Mutating a nanobody against a Chryseobacterium DUF4258 protein

The target is a DUF4258 domain-containing protein from Chryseobacterium, possibly a single domain of it: MFYLIFAKRFNSYEWKKYPQKRKYYLRSILKGGLIIGKQAEEVEQMLGRNESCSQMKNRWTYALNTDIKTHKKYFLAVYFENDTVIMVRKEFKTIL

The starting binder is this nanobody, numbered sequentially along its chain: EVQLVESGGGLVQPGGSLTLSCAASGFTVSSHQMAWYRQAPGKKRELVAGINKDGSTYYMDSVKGRFTISRDNAKNSVYLQMNSLRAEDTAVYYCATLKIVLLGPDEVKLQKILWGQGTLVTVSS

Predicted complex (target, then binder):
Amino acid sequence: MFYLIFAKRFNSYEWKKYPQKRKYYLRSILKGGLIIGKQAEEVEQMLGRNESCSQMKNRWTYALNTDIKTHKKYFLAVYFENDTVIMVRKEFKTIL
Amino acid sequence: EVQLVESGGGLVQPGGSLTLSCAASGFTVSSHQMAWYRQAPGKKRELVAGINKDGSTYYMDSVKGRFTISRDNAKNSVYLQMNSLRAEDTAVYYCATLKIVLLGPDEVKLQKILWGQGTLVTVSS
């Protein structure tokens, strides 16, 4: 049960209230597939409202960390098709 | 060969209860995310409840407190206990498992959803 020893049970309150702690859930979200296949209503309940400034209706983002040394702002990107999560990816944008 | 067979649907009065069953073969339910979806006439198929590999559960808002998803690893089966049923719960209910692909440490993609045949639940007085 090696996976279970390292898996952190997702906590929606902690995710929403403490963005600096979101990185500790990335293994369950990405490798564990925690939100794949869920619909927008459940994703909003789990992760909160889409934080993106973008008008892409099928892509929601959630802030992660900013790496000042490399000038990268990291975020979790959640992609929908027909209201269903079809892809989740950790992404970044370069900041000045 | 992956197979999902739902049973337990039927006609029930408002306020009643039903238990849906999903027997899986070709894979181990504890190794996969399992879910129940439903599709009412004229509506899109919607997620009702799910159970993650670690056993944690999630529900759409309208069924929280009324529906309970569970699994029995020894029988390789997933269940949906439906209580306090309402007319709006009338739908075909589908058991599902998700096949996912890891495209790297930072990317996961849904390859496909594997569905059962569905079982009809009718809530009517």
């Amino acid at each position: 049960m090696f996976y279970l020893i390292f898996a952190k049970r997702f906590n929606s309150y902690e995710w929403k209230k403490y963005p600096q702690k979101r990185k500790y859930y990335l293994r369950s979200i990405l490798k564990g597939g925690l939100i794949i296949g869920k619909q927008a209503e459940e994703v909003e309940q789990m992760l909160g409202r889409n934080e993106s400034c973008s008008q892409m209706k099928n892509r929601w983002t959630y802030a992660l960390n900013t790496d000042i040394k490399t000038h990268k702002k990291y975020f979790l990107a959640v992609y929908f098709e027909n209201d269903t999560v079809i892809m989740v990816r950790k992404e970044f944008k370069t900041i000045l | 060969e992956v197979q999902l067979v739902e049973s337990g649907g039927g006609l029930v009065q408002p306020g009643g209860s039903l238990t849906l069953s999903c027997a899986a073969s070709g894979f181990t339910v504890s190794s996969h995310q399992m879910a129940w979806y439903r599709q009412a006439p004229g509506k899109k198929r919607e997620l009702v409840a799910g159970i993650n590999k670690d056993g944690s559960t999630y529900y759409m808002d309208s069924v929280k407190g009324r529906f309970t998803i569970s699994r029995d690893n020894a029988k390789n089966s997933v269940y949906l206990q439906m209580n306090s049923l309402r007319a709006e719960d009338t739908a075909v209910y589908y058991c599902a498992t998700l096949k996912i692909v890891l495209l790297g440490p930072d990317e996961v993609k849904l390859q496909k959803i594997l569905w059962g045949q569905g079982t009809l639940v009718t809530v009517s007085s």

All complexes here are computer models, and the binding outcomes drawn from them are predictions, not measurements.

What does Ser56Phe + Leu98Val + Asp106Glu do to the starting design? The predicted effect is neutral, so the start remains the running best. In the binder's CDR3 loop, Glu106 keeps the backbone hydrogen bond to target Lys90 and adds a salt bridge, while Phe56 in CDR2 meets target Phe10. The shorter Val98, however, hardly reaches target Ile36 and Gly37, where leucine rested. The gains and losses may cancel.

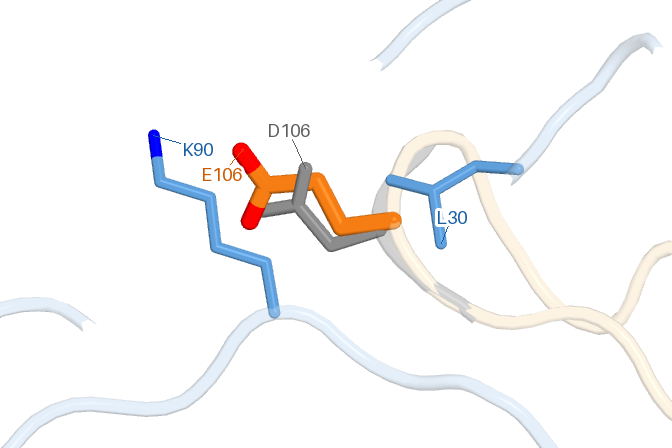
Asp106Glu beside target Leu30 and Lys90, with the old side chain gray, the new one orange and target residues blue. Only one of the repeated predictions is pictured each time, with dashes for its possible hydrogen bonds; the description keeps to bonds found in a majority of the models.

How does Leu102Arg + Lys109Gly fare? It is expected to hurt badly. Binder Leu102 lies against target Lys31 beforehand, and Lys109 only grazes target Ile36, Ile86 and Met87. The variant cannot be placed reliably, so its contacts are unknown. A flexible glycine might loosen the stretch between binder Val108 and Leu110, both hydrogen-bonded to the target's backbone.

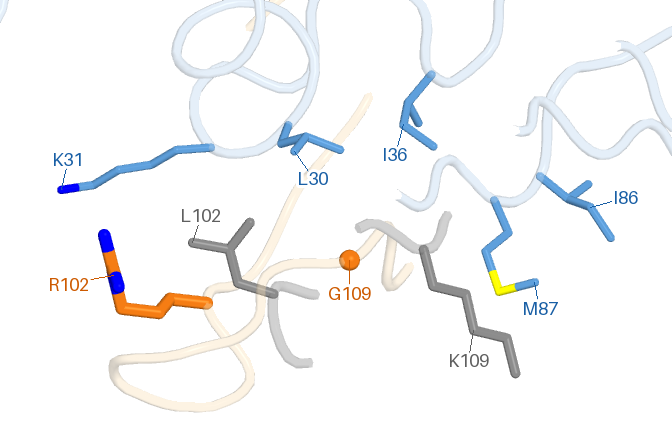
Leu102Arg + Lys109Gly laid onto the earlier pose, with target Leu30, Lys31, Ile36, Ile86 and Met87.

What comes of Gln33Arg + Pro105Asp + Glu107Val? Predicted binding is about the same, and the mutations are not kept. Arg33 in CDR1 hydrogen-bonds to the backbone of target Gly32 and Gly33, which glutamine scarcely approached. Asp105 gains a salt bridge to target Lys31, but Val107 gives up the one to target Arg89, perhaps an even trade.

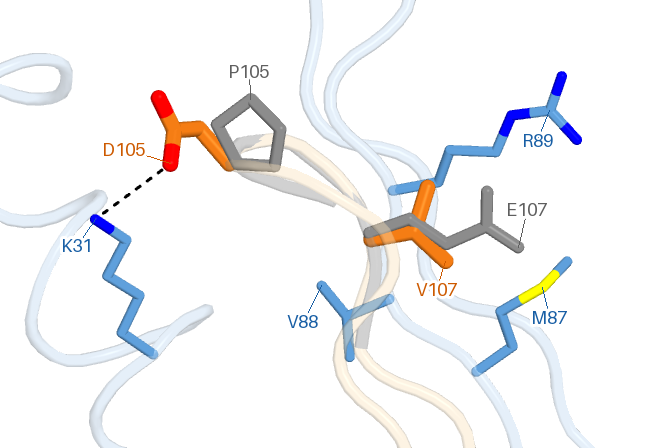
Glu107Val and Pro105Asp with target Lys31, Met87, Val88 and Arg89.

Does Leu98Val + Asp106Ser + Lys109Arg help or hurt? The predicted effect is strongly negative, with no dependable model of the complex. The mutations alter binder residues facing target Ile36, Gly37 and Lys90. Val98 has already appeared in a neutral variant, so it seems an unlikely sole cause, but the contacts offer no explanation.

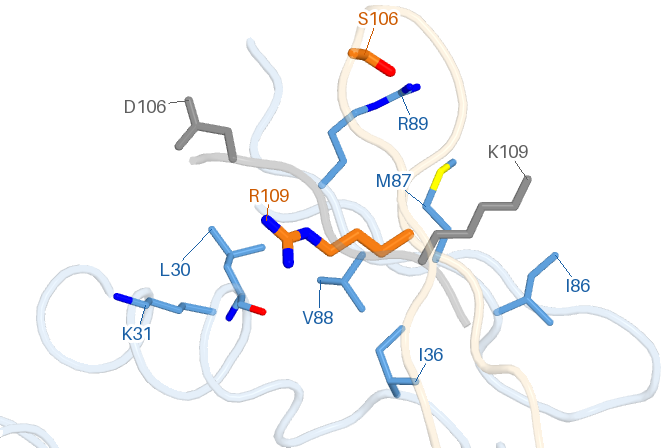
Lys109Arg and Asp106Ser laid onto the earlier pose, near target Leu30, Lys31, Ile36 and Ile86 through Arg89.

What happens with Lys53Asn + Tyr58Gln + Asp106Met? This variant is expected to hurt a great deal. In the running best, binder Tyr58 leans on target Lys38 and Asp106 pairs with target Lys90, while Lys53 is marginal. No trustworthy binding position emerges after the change, leaving the responsible mutation unclear.

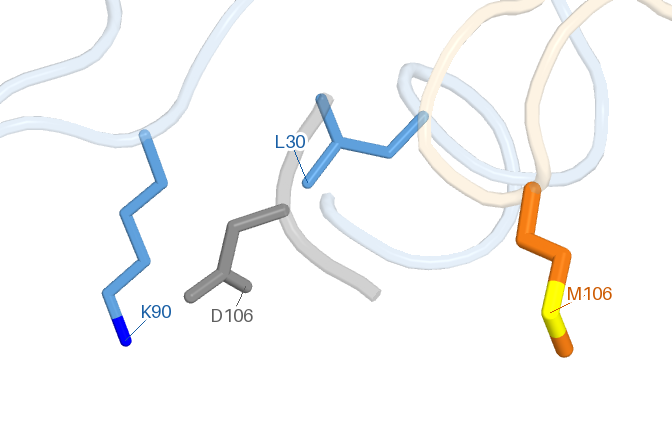
Asp106Met laid onto the earlier pose, beside target Leu30 and Lys90.

How about Tyr59His + Asp106Tyr? Little change is predicted, and the start stays in place. Binder residue 59 remains peripheral. Tyr106 adds contact with target Leu30 and preserves the bond to target Lys90, which uses main-chain atoms and so needs no particular side chain. Elsewhere, framework Leu47 loses its contacts with target Lys38 and Gln39.

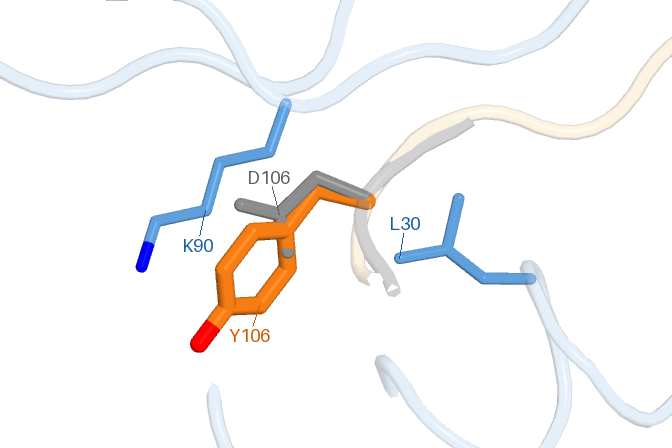
Asp106Tyr with target Leu30 and Lys90.

Where does Gln33Arg + Tyr58Asn + Pro105Asp lead? The predicted effect is positive, and this becomes the running best. Arg33 hydrogen-bonds to the backbone of target Gly33, Asn58 gives up tyrosine's contact with target Lys38, and Asp105 only skims target Leu30. Binder Asn52 gains a bond to target Gly32, and binder Asp61 leaves the like charge of target Glu41. The earlier neutral variant also had Arg33 and Asp105, so the difference appears to lie in adding Asn58, retaining Glu107, or both.

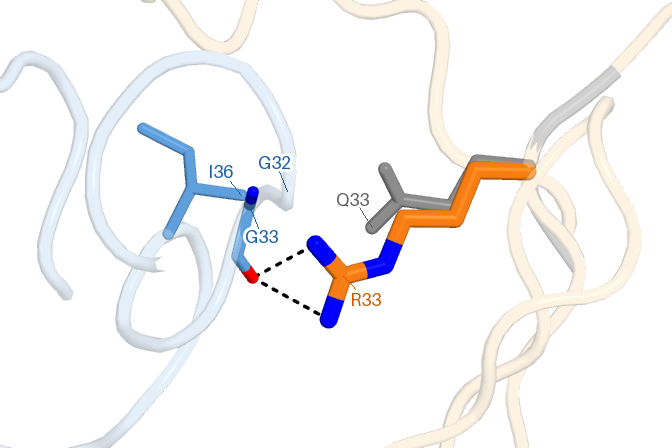
Gln33Arg with target Gly32, Gly33 and Ile36, the old binder laid onto the new pose.

What follows from Asn52Tyr + Leu102Ala + Asp106Tyr? It is expected to hurt. Tyr52 loses asparagine's hydrogen bond to the backbone of target Gly32, and Ala102 seems too short to reach target Lys31 as leucine did. Tyr106 still bonds to target Lys90 and was tolerated before, which makes the other mutations likelier causes.

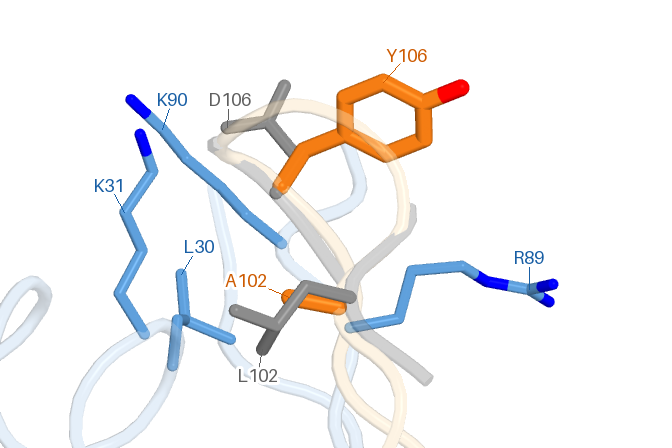
Asp106Tyr and Leu102Ala with target Leu30, Lys31, Arg89 and Lys90.

What is the effect of Asn52Met + Glu107Ile + Leu110Asp? The prediction is sharply negative, and the binder finds no reliable placement. Binder Leu110 normally nestles against target Ile36 and Ile86, a hydrophobic surface where burying aspartate's charge would probably be costly. The variant also removes the side chains that bond to target Gly32 and Arg89, so the blame may be shared.

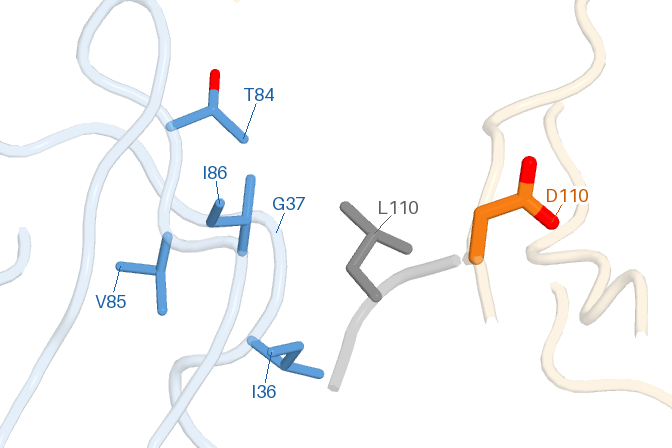
Leu110Asp laid onto the earlier pose, with target Ile36, Gly37, Thr84, Val85 and Ile86.

How does Arg33Lys + Asp105Leu + Val108Phe + Leu110Thr compare? It is expected to hurt severely, again without a credible complex. In the running best, binder Val108 fits among target Leu30, Ile36 and Val88, next to the surface that Leu110 covers. Phenylalanine may crowd that space, and the smaller, polar threonine may cover it poorly, though neither is tested alone.

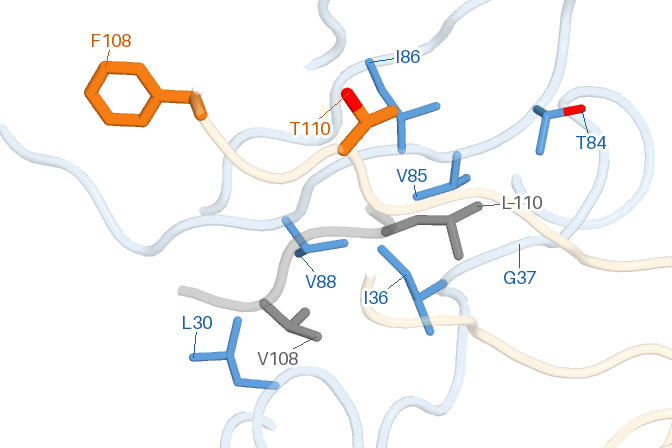
Val108Phe and Leu110Thr laid onto the earlier pose, with target residues including Leu30, Ile36, Ile86 and Val88.

What does Gln111Ile + Lys112Pro bring? It is expected to help, and both mutations are carried forward. Neither CDR3 position touches the target steadily before or after, so direct contacts do not explain the gain. The binder shifts, possibly because proline restricts the loop's shape. Framework Leu47 now makes backbone hydrogen bonds to target Glu81 and Asn82, while binder Arg33 and Tyr37 lose their bonds to target Gly33 and Gly37.

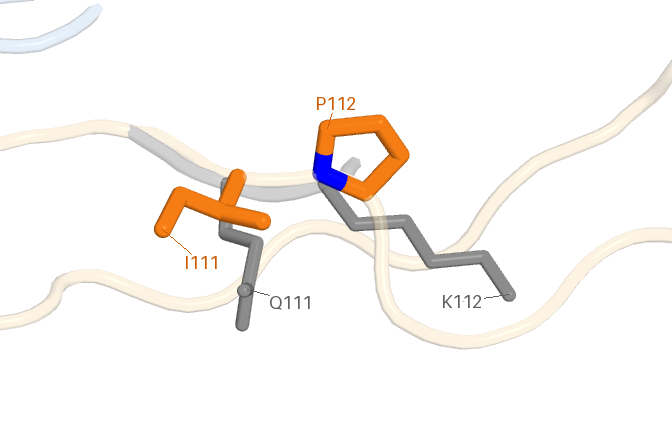
Gln111Ile + Lys112Pro, with no target residue near enough to draw.

How does Asn52Leu + Asn58Phe + Asp105Pro turn out? Its predicted effect is strongly negative. In the shifted arrangement, both binder asparagines hydrogen-bond to the backbone of target Gly37, and Asp105 forms a salt bridge with target Lys31. The nonpolar replacements can make none of these bonds. Phe58 still lies against target Gln39 and Thr84, but that is apparently not enough.

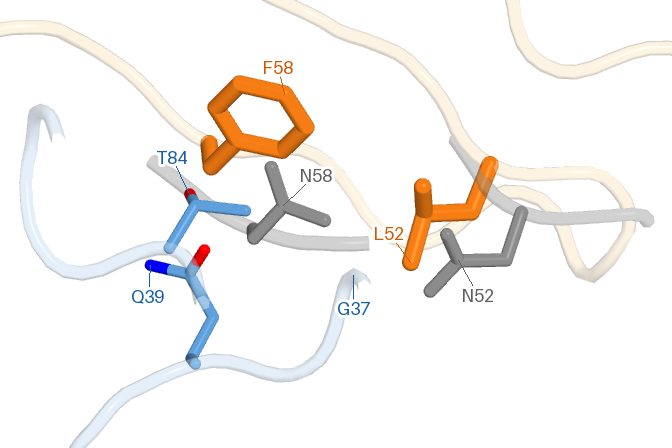
Asn58Phe and Asn52Leu with target Gly37, Gln39 and Thr84.

Does Tyr59Trp + Glu107Asp help or hurt? It is expected to hurt. Trp59 retains the backbone bond to target Gln39. Asp107 keeps the salt bridge to target Arg89 but, being a carbon shorter, no longer rests on target Met87, hinting that reach matters here. Binder Lys64 also loses its salt bridge to target Asp83.

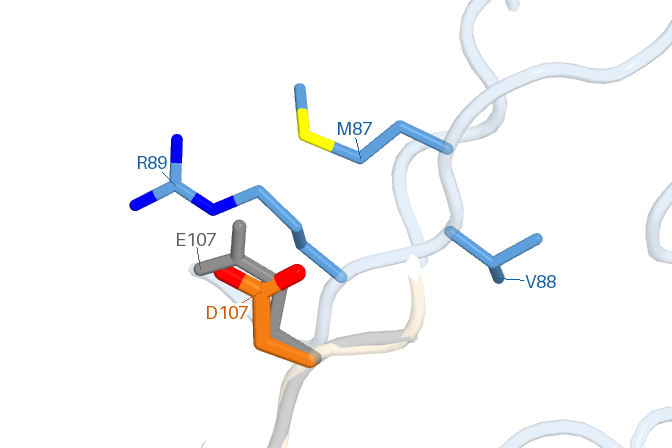
Glu107Asp with target Met87, Val88 and Arg89.

What about His32Asn + Tyr59Leu + Leu102Arg? The predicted effect is positive, giving a new running best. Arg102 lies along target Lys31 as leucine did and adds a hydrogen bond to its backbone, a plausible benefit of a long side chain with a polar tip. Binder Asp105 also settles against that lysine. Asn32 makes no steady contact, and Leu59 loses the bond to target Gln39. Arg102 is evidently acceptable here, which casts suspicion on its earlier partner, Lys109Gly.

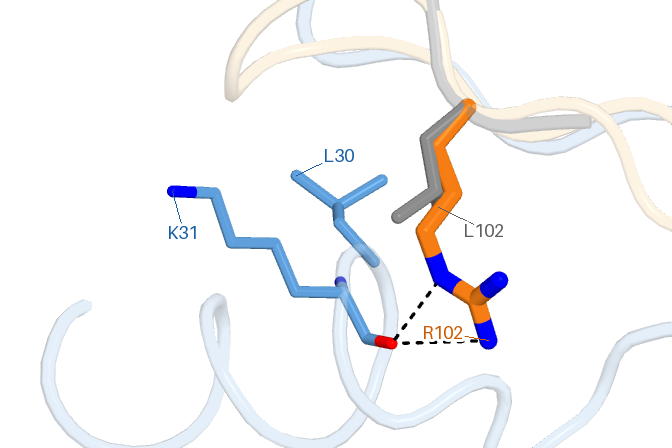
Leu102Arg with target Leu30 and Lys31.

What results from Asn58Tyr + Asp106Gln + Val108Leu? A large negative effect is predicted. Tyr58 touches target Gln39 and Thr84 but lacks asparagine's hydrogen bonds to the backbone of target Gly37 and Gln39. Leu108 keeps its main-chain bond to target Val88 while trading contact with target Ile36 for Lys31. Gln106 behaves much like aspartate, so the extra bulk at 58 or 108 is the likelier problem.

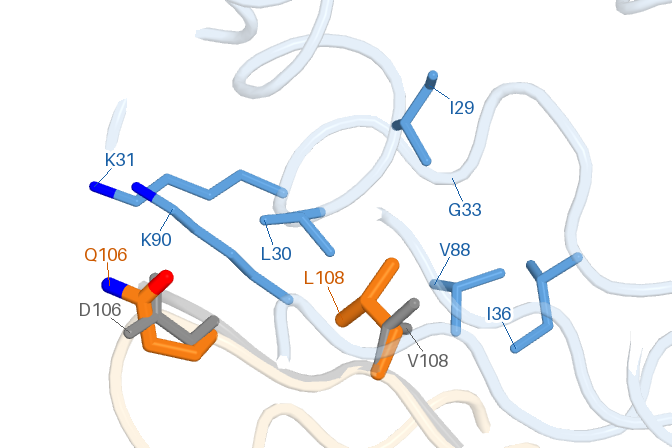
Val108Leu and Asp106Gln with target residues including Leu30, Lys31, Ile36, Val88 and Lys90.

How does Thr57Ile + Asn58Tyr + Leu59Val + Arg102Lys do? It too is expected to hurt greatly. Tyr58 again forfeits the bonds to target Gly37 and Gln39, and Ile57 and Val59 lose what little contact those positions had. Lys102 stays against target Lys31 without arginine's hydrogen bond, suggesting that a positive charge alone does not reproduce that interaction.

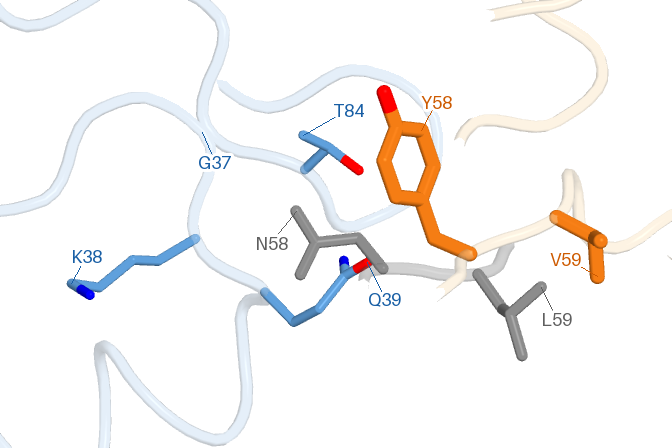
Asn58Tyr and Leu59Val with target Gly37, Lys38, Gln39 and Thr84.

What changes with Asn58Gln + Asp105Gly + Glu107Met? The predicted effect is negative. Gln58 has the same amide as asparagine yet misses the backbone of target Gly37 and Gln39, perhaps because it is longer. Gly105 and Met107 remove the salt bridges to target Lys31 and Arg89, although methionine still covers target Met87 and Arg89.

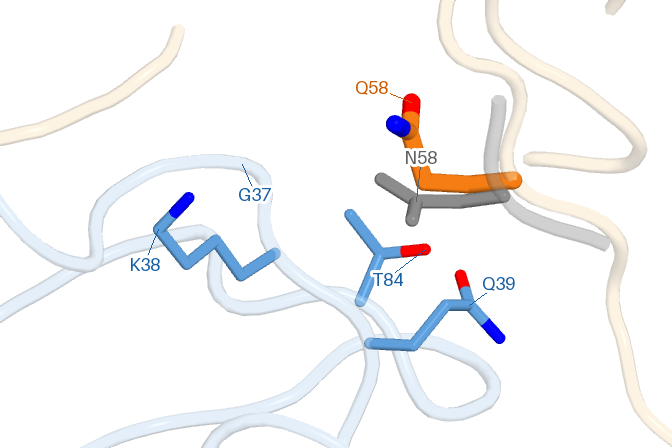
Asn58Gln with target Gly37, Lys38, Gln39 and Thr84.

Where does Asn58Thr + Leu103Pro + Gly104Ser + Lys109Arg land? It is expected to help and becomes the running best. Thr58 also loses asparagine's bonds, but it stays against target Lys38 and Gln39 and hydrogen-bonds to target Thr84 instead. Arg109 keeps contact with target Met87 despite the nearby like charge of target Arg89. Pro103 and Ser104 make no steady contact and may act through loop shape. Binder Leu59, Asp61 and Arg102 gain hydrogen bonds to target Gln39, Asp83 and Leu30, respectively, so the benefit could have several sources.

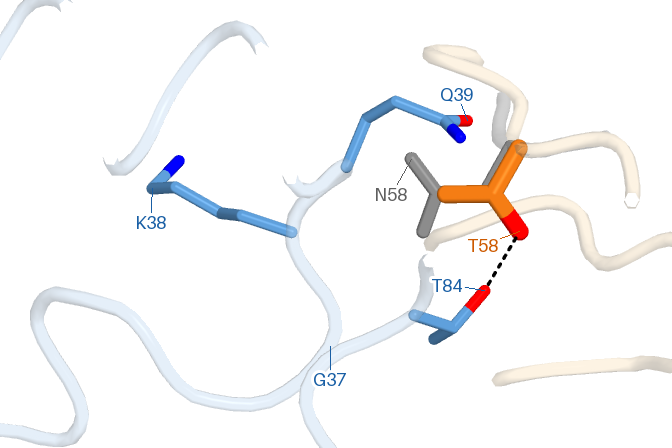
Asn58Thr with target Gly37, Lys38, Gln39 and Thr84.

What does Asn52His + Ile100Tyr + Asp105Tyr do? The predicted effect is strongly negative. Tyr100 keeps isoleucine's contact with target Ile36 and adds hydrogen bonds to the backbone of target Leu30, Lys31 and Gly33. However, Tyr105 loses the salt bridge to target Lys31, His52 makes no steady contact, and binder Asp61 and Arg102 lose their newly gained bonds. Tyrosine's added bonds apparently do not make up for what is disturbed.

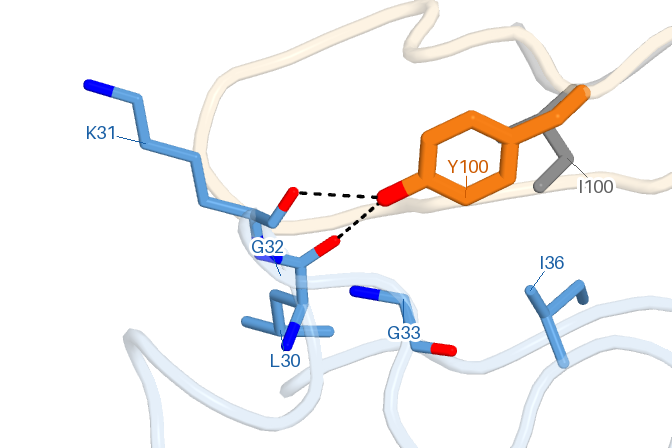
Ile100Tyr with target Leu30, Lys31, Gly32, Gly33 and Ile36.

The best design overall, predicted to bind far better than the start and modeled with a confident interface, carries His32Asn + Gln33Arg + Tyr58Thr + Tyr59Leu + Leu102Arg + Leu103Pro + Gly104Ser + Pro105Asp + Lys109Arg + Gln111Ile + Lys112Pro.

Its sequence is: EVQLVESGGGLVQPGGSLTLSCAASGFTVSSNRMAWYRQAPGKKRELVAGINKDGSTTLMDSVKGRFTISRDNAKNSVYLQMNSLRAEDTAVYYCATLKIVRPSDDEVRLIPILWGQGTLVTVSS

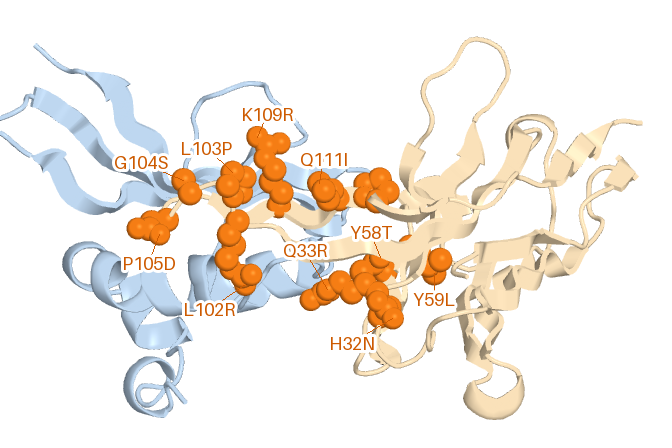
The whole final complex, with the target pale blue, the binder pale orange and side chains that differ from the start as orange spheres.

The predictions favor a binder whose CDR3 runs along the target's strand, with the backbone of binder residues 106, 108 and 110 bonded to target Lys90, Val88 and Ile86. Aliphatic side chains, as in binder Ile100, Val108 and Leu110, suit the hydrophobic patch around target Ile36. Position 106 can accept quite different side chains, while glutamate at 107 has the length to cover target Met87 and Arg89. Around target Lys31, the favored pair is a hydrogen-bonding Arg102 and a negatively charged Asp105.

In CDR2, the predictions favor a small polar residue at 58, threonine or asparagine, facing target Gln39 and Thr84. They also favor Ile111 with Pro112, and an arrangement in which framework Glu46, Leu47, Met60 and Asp61 meet target Glu81 through Thr84.

Because mutations always come in groups here, the things to avoid are inferences: an aromatic residue or glutamine at binder position 58, more bulk at 100 or 108, loss of Asp105, glycine at 109, and a polar or charged side chain at 110.